Designing a minibinder for Syntrophoarchaeum 3-dehydroquinate dehydratase

Target, 3-dehydroquinate dehydratase from Syntrophoarchaeum: MDEPLIVGVIDEPEIDKAELARQMGADVLEARFDLWKTSMDTSRQVLRDLKKVGLDIIGTNRWIIEGGGFEGSEPDRIGFLISCMDLLDYVDIELECEMRDYVVERAKKQGVKVIVSYHNFEFTPDKDELLGIVSRMKACGADIGKVATMVNDLHDSLRLFELLLDANMRLSVIGMGELGRHTRIIAPIYGSVLNYGSVGGAVAPGQMRVEEMRKVWGWLL

Starting binder: GFIPTSPEDLAVDMFRHFVRASGAEVQRIYDSAESLAELDAGLDALMERAADVVVRFISDDPGERASIRAYIDRKLGLATPAQRRRFVREVQRE

Modelled complex:
Amino acid sequence: MDEPLIVGVIDEPEIDKAELARQMGADVLEARFDLWKTSMDTSRQVLRDLKKVGLDIIGTNRWIIEGGGFEGSEPDRIGFLISCMDLLDYVDIELECEMRDYVVERAKKQGVKVIVSYHNFEFTPDKDELLGIVSRMKACGADIGKVATMVNDLHDSLRLFELLLDANMRLSVIGMGELGRHTRIIAPIYGSVLNYGSVGGAVAPGQMRVEEMRKVWGWLL
Amino acid sequence: GFIPTSPEDLAVDMFRHFVRASGAEVQRIYDSAESLAELDAGLDALMERAADVVVRFISDDPGERASIRAYIDRKLGLATPAQRRRFVREVQRE
């Protein structure tokens, strides 16, 4: 299992935000293209600027069906990701995306690591269903699986931690919502590889700032 | 590497990927064909299915689908059976 990493979520096309993330303790940057609302050419220039920060970059154009902000068509969303791959260290693609395999194969040809992600904004599936989801992520060639589910009961968070222990792949989990907030700092103890934190500005319920995660990790890890 | 910046160029890239990912079917077609005509018919059917998947993903408009389908053939030079056989062989080596 790899050493756990803090991912600074870059929700605006601003190099200052990425620099702040590094200063506050992020190990990796996530470029949320779906939240930047910029053209492909502008986004590519922002990515070139982000690379100067010196951290690995995850490119994510989050599908609206899985909680993202991308307002274009699926061909536009996927084309955007493909067009940026030469500037990425990781690409995030949803397990349920129709063209997932195309994105995975394109990323592998370019030496870009693949995160295959699953989001459930209503509940946390039972253990067997979660294991099935992870099995599908592994079968499609994911380097890292990412499972983010709504925590409605603390037993949901326990199932997510157990999933980390029982999965036969590199995995990241997120317990979404206020009741799942603690999973952002506890999941790495159980082996969550990528652990996402917010950078600057206001924090939505259930989120944690990069610097808060780094501080608590200093006590626990 | 190639960066597709238009729907048409994305379609070409996806078409290449789909044909490349069909290696097992390509092998089955080669193994079962008893003539060049049978080989060509099998490869043409595979490529037509690949193109159909791609154009349906790119657009809901039948006119645009037809235009993109034609663009794939022109861009990749797939007018003759020999060109199509060469294309499949080259893509499989990638």

Every structure and outcome here comes from computer predictions of the binding interface, not from measurement.

Q: What is the predicted verdict on swapping L10H, D13V and R20E into the starting binder: a help, a hindrance, or neither?

A: A large hindrance, so the starting design remains the current lead. The variant has no reliably predicted binding position. Originally, binder Leu10 rests against target Pro75, Gly79 and Tyr102, while binder Asp13 hydrogen-bonds to Tyr102 and forms a salt bridge with target Arg106. Histidine is more polar than leucine, and valine can make neither of aspartate's bonds. R20E removes a positive charge beside target Lys109, but the swaps cannot be judged separately.

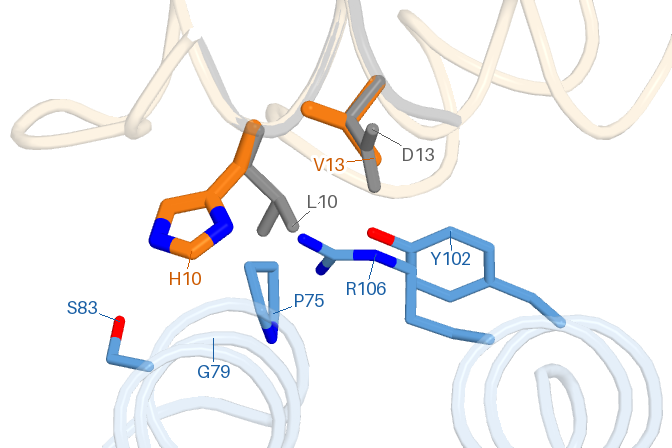
L10H and D13V, laid onto the earlier pose near target Pro75, Gly79, Tyr102 and Arg106, with old side chains gray, new ones orange and target residues blue. These views use one predicted model apiece and draw its polar contacts as dashes; the discussion ignores those that don't recur across predictions.

Q: Does the S67R variant lose predicted affinity for the target?

A: No, it gains predicted affinity and becomes the current lead. Neither serine nor arginine at this spot in the binder's third helix keeps contact with the target, and binder Leu10 loses its packing against target Pro75. The contacts do not explain the gain.

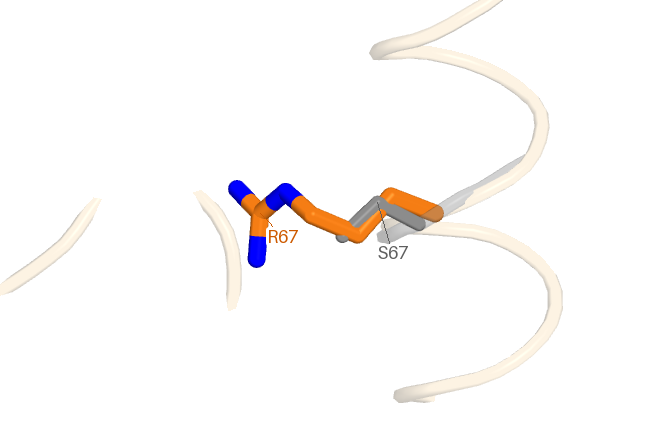
S67R, with no target residue close enough to draw.

Q: Good or bad for predicted binding: D13Q?

A: Very bad, and the swap is dropped. The variant cannot be placed on the target with any certainty. Glutamine can still hydrogen-bond, but it is longer and uncharged, so it cannot reproduce binder Asp13's salt bridge with target Arg106 and may fit poorly against Tyr102. Together with the earlier valine variant, this suggests that the first helix needs a short, acidic side chain here.

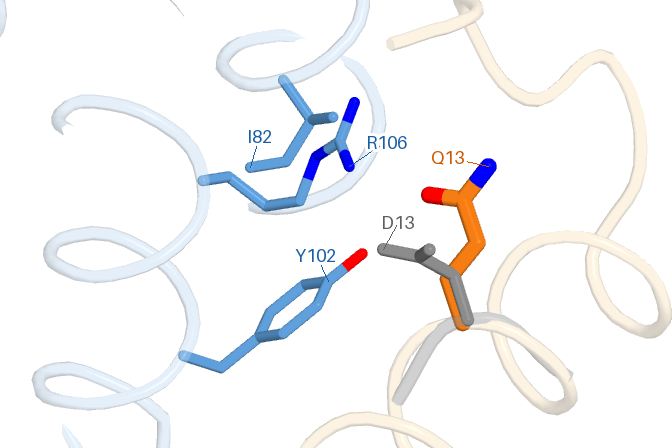
D13Q, laid onto the earlier pose beside target Ile82, Tyr102 and Arg106.

Q: How would you characterise the computed effect of I3L on binding?

A: Unfavourable: computed binding suffers, and Ile3 stays. In the binder's opening loop, Ile3 sits against target Ser83, whereas leucine only grazes Arg44, Ile82, Ser83 and Asp86. Neighbouring Phe2 trades its packing against target Ile82 and Arg106 for a backbone hydrogen bond to Arg106, and binder His17 loses target Asp101, although binder Leu10 and Ile58 gain target Pro75. Isoleucine's branch near the backbone may help set the loop's shape.

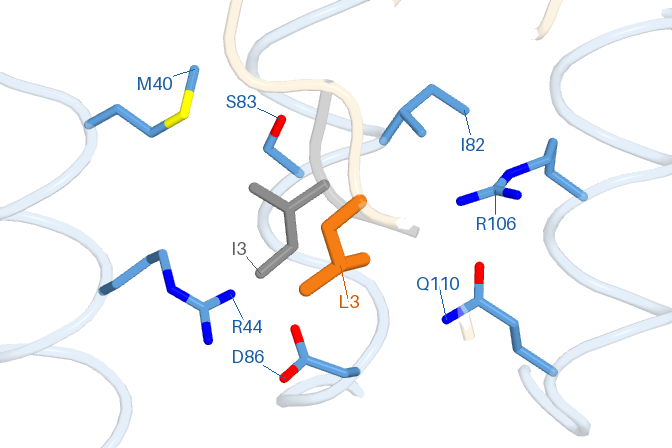
I3L, among target residues including Arg44, Ile82, Ser83 and Asp86.

Q: Do P4L, H17F and I58A together give the target a stronger predicted partner than the current lead?

A: No, a much weaker one, and all are discarded. Binder Pro4 nestles against target Ile82 and Ser83, but the more flexible leucine makes no lasting contact. In the first helix, Phe17 keeps His17's packing against target Asp101, Tyr102 and Glu105, but cannot hydrogen-bond to Glu105. Binder position 58 just brushes target Pro75 either way. The lost loop contact and hydrogen bond are both plausible causes.

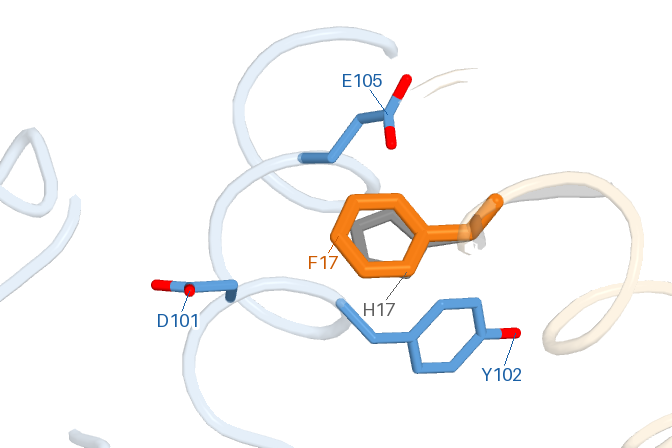
H17F, beside target Asp101, Tyr102 and Glu105.

Q: Is the modelled interaction likely to be reinforced by V53E?

A: No, likely undermined, so Val53 stays. This residue in the binder's second helix lightly touches target Met99, and glutamate loses that contact. A charge may suit this greasy neighbour poorly. Farther away, binder Phe2 and Pro4 lose packing contacts, while Phe2 gains a backbone hydrogen bond to target Arg106 and binder Leu10 regains target Pro75.

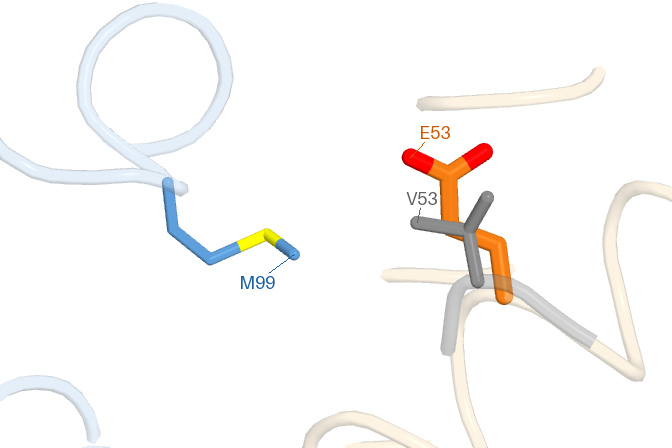
V53E, near target Met99.

Q: Are F2Y, I3Q and H17I together a predicted help, a hindrance, or neither?

A: A large hindrance, and none is kept. Binder Phe2 lies against target Ile82 and Arg106, and Ile3 against Ser83, but their more polar replacements hold no steady contact. The binder settles in a different pose, with Ile17 against target Glu98, Met99 and Tyr102 and no hydrogen bond to Glu105. The blame cannot be assigned to any one swap.

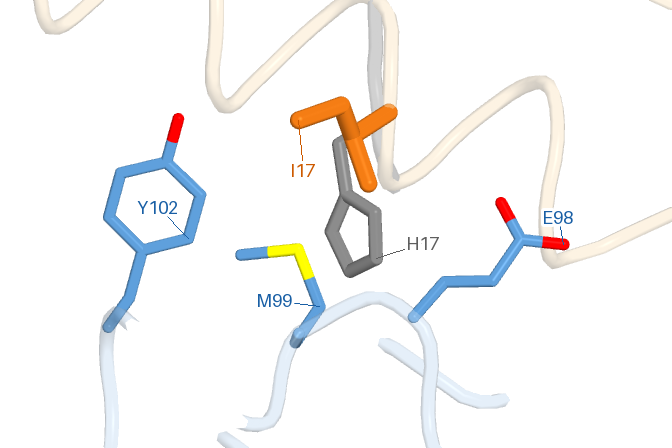
H17I, with the old binder laid onto the new pose near target Glu98, Met99 and Tyr102.

Q: Does the E64R variant lose predicted affinity?

A: No, predicted affinity is roughly preserved, and the current lead stands. This position in the binder's third helix has no lasting target contact with either charge. Binder Leu10 and Ile58 pick up packing against target Pro75, without evident benefit.

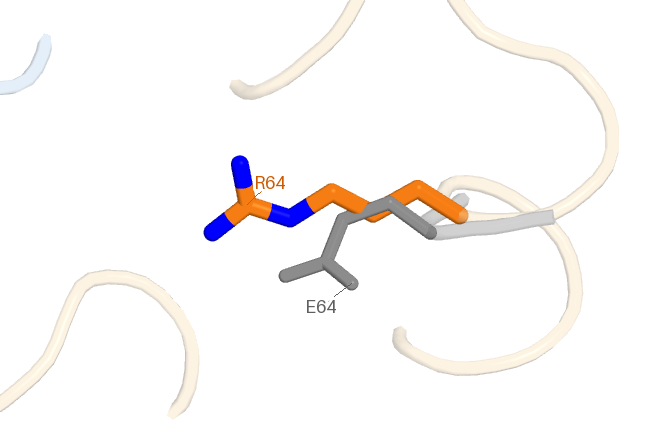
E64R, with no target residue within drawing range.

Q: Good or bad for modelled binding: T5Q, P7R and L36E together?

A: Good, and all three join S67R in the current lead. Pro7, in the binder's first helix, has no steady hold on the target. Arginine's long, positive side chain reaches out to hydrogen-bond with target Ser73 and form a salt bridge with Asp76. Binder positions 5 and 36 stay out of regular contact before and after. Arg7 is thus the likeliest source of the gain, although it is never tested alone.

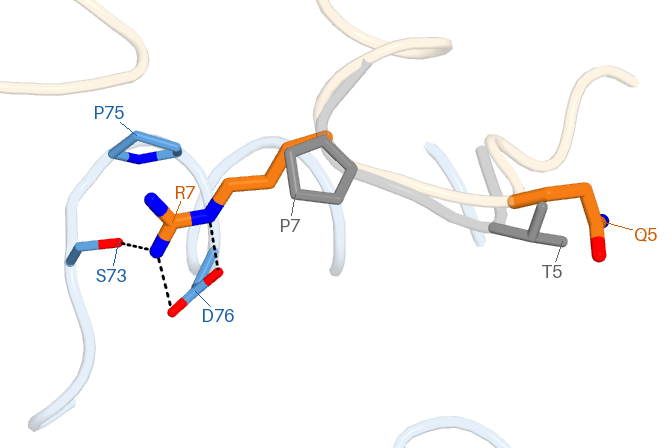
P7R and T5Q, near target Ser73, Pro75 and Asp76.

Q: What is the computed effect on binding of combining V12A, F18M and R89E?

A: Neutral: computed binding is about the same, and the swaps are left behind. Binder Phe18 leans on target Met99, a contact methionine does not maintain, and binder Phe57 exchanges target Ile78 for Glu98. Binder positions 12 and 89 make no stable contact in either form. Phe18's contact seems dispensable, unless another change compensates.

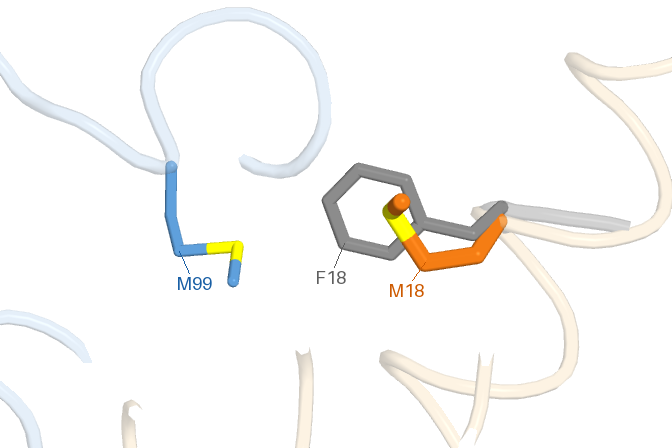
F18M, near target Met99.

Q: Does L10T give the target a stronger predicted partner than the current lead?

A: No, a far weaker one, with no dependable pose, so Leu10 stays. This binder residue covers target Gly79 and Tyr102. Glycine has no side chain, leaving helix surface that a sizeable nonpolar group can lie against. Threonine is shorter and polar, and probably cannot fill that role. The earlier variant carrying polar histidine here fits the same reading.

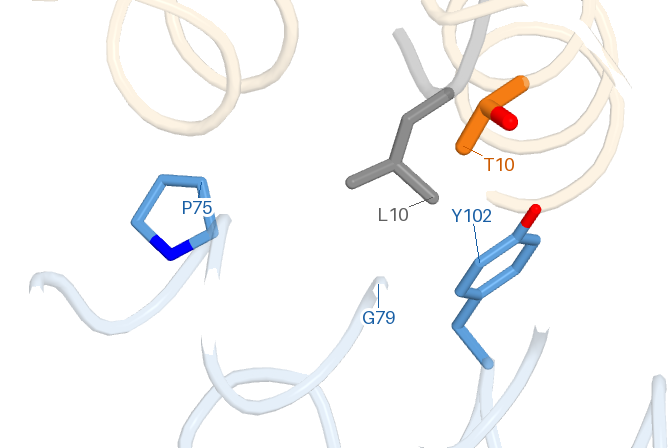
L10T, laid onto the earlier pose beside target Pro75, Gly79 and Tyr102.

Q: Is the modelled interaction likely to be reinforced by M47L?

A: No, likely left as is, and the swap is not adopted. One nonpolar residue replaces another in the binder's second helix, and neither engages the target. Binder Phe57 loses its contact with target Ile78, at little apparent cost.

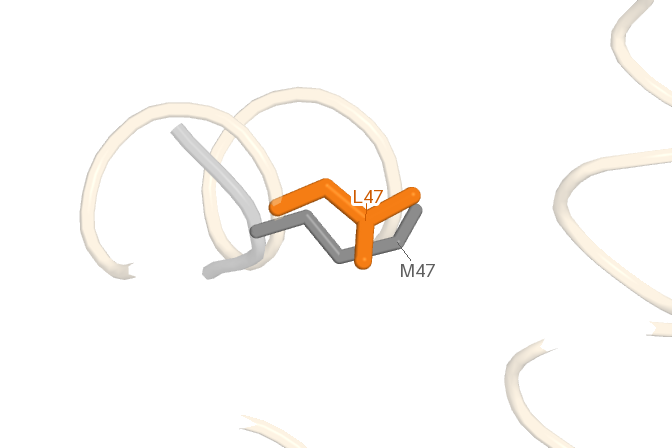
M47L, with no target residue near enough to show.

Q: Is R89E on its own a predicted help, a hindrance, or neither?

A: Neither, really, so Arg89 remains. Neither side chain in the binder's fourth helix makes regular contact with the target, which probably explains why reversing the charge matters so little.

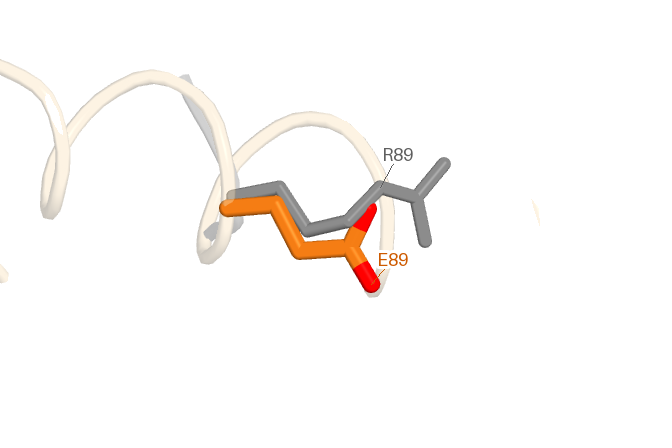
R89E, with no target residue close enough to draw.

Q: Does the A37E variant lose predicted affinity?

A: No, predicted affinity holds about level, and the current lead is unchanged. Like the alanine it replaces, this glutamate in the binder's second helix finds no lasting partner on the target.

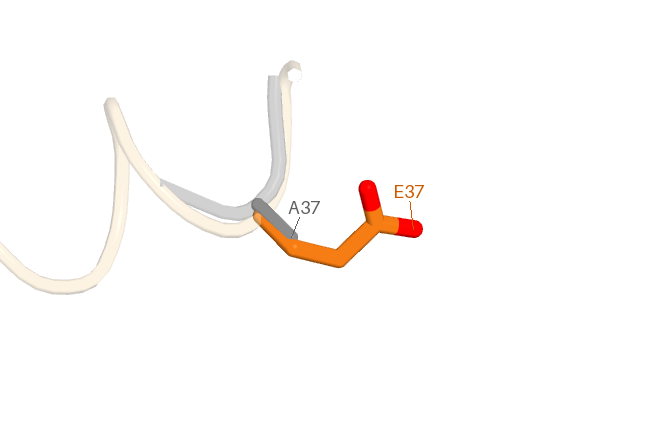
A37E, with no target residue within drawing range.

Q: Good or bad for predicted binding: I3F?

A: Very bad, and Ile3 is retained. In the current lead, this binder residue only skims target Arg44 and Ser83. Phenylalanine does the same, and binder Pro4 even gains packing against target Ile82, so the contacts do not account for the drop. As with leucine, the loop may miss isoleucine's shape.

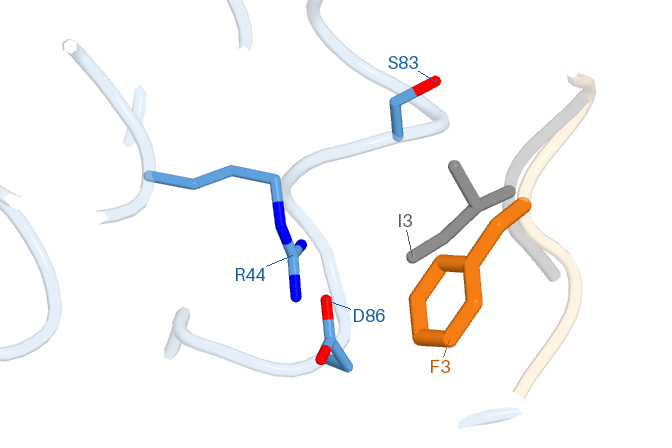
I3F, near target Arg44, Ser83 and Asp86.

The best design overall carries T5Q, P7R, L36E and S67R. It is predicted to bind far better than the starting design, with a confidently modelled interface.

Final binder: GFIPQSREDLAVDMFRHFVRASGAEVQRIYDSAESEAELDAGLDALMERAADVVVRFISDDPGERARIRAYIDRKLGLATPAQRRRFVREVQRE

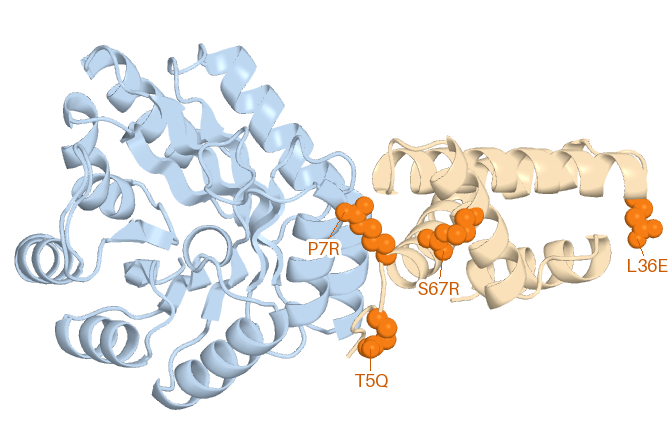
The whole final complex, with the target pale blue, the binder pale orange and side chains that differ from the start as orange spheres.

For this target, the predictions favour a binder helix with nonpolar leucine at position 10, over target Gly79 and Tyr102, and acidic aspartate at 13, bonding with Tyr102 and Arg106. They also favour arginine at 7, reaching target Ser73 and Asp76, and histidine at 17, hydrogen-bonding to target Glu105, though both rest on combined swaps. Binder Met14 and Phe57 add nonpolar packing around target Met99, but neither is varied.

The predictions also favour keeping the binder's Phe2, Ile3 and Pro4 loop beside target Ile82, Ser83 and Arg106, and retaining Arg67 despite its unexplained benefit. They argue against polar residues at binder position 10, losing the charge at 13, replacing Ile3 even with leucine or phenylalanine, and placing glutamate at 53 near target Met99.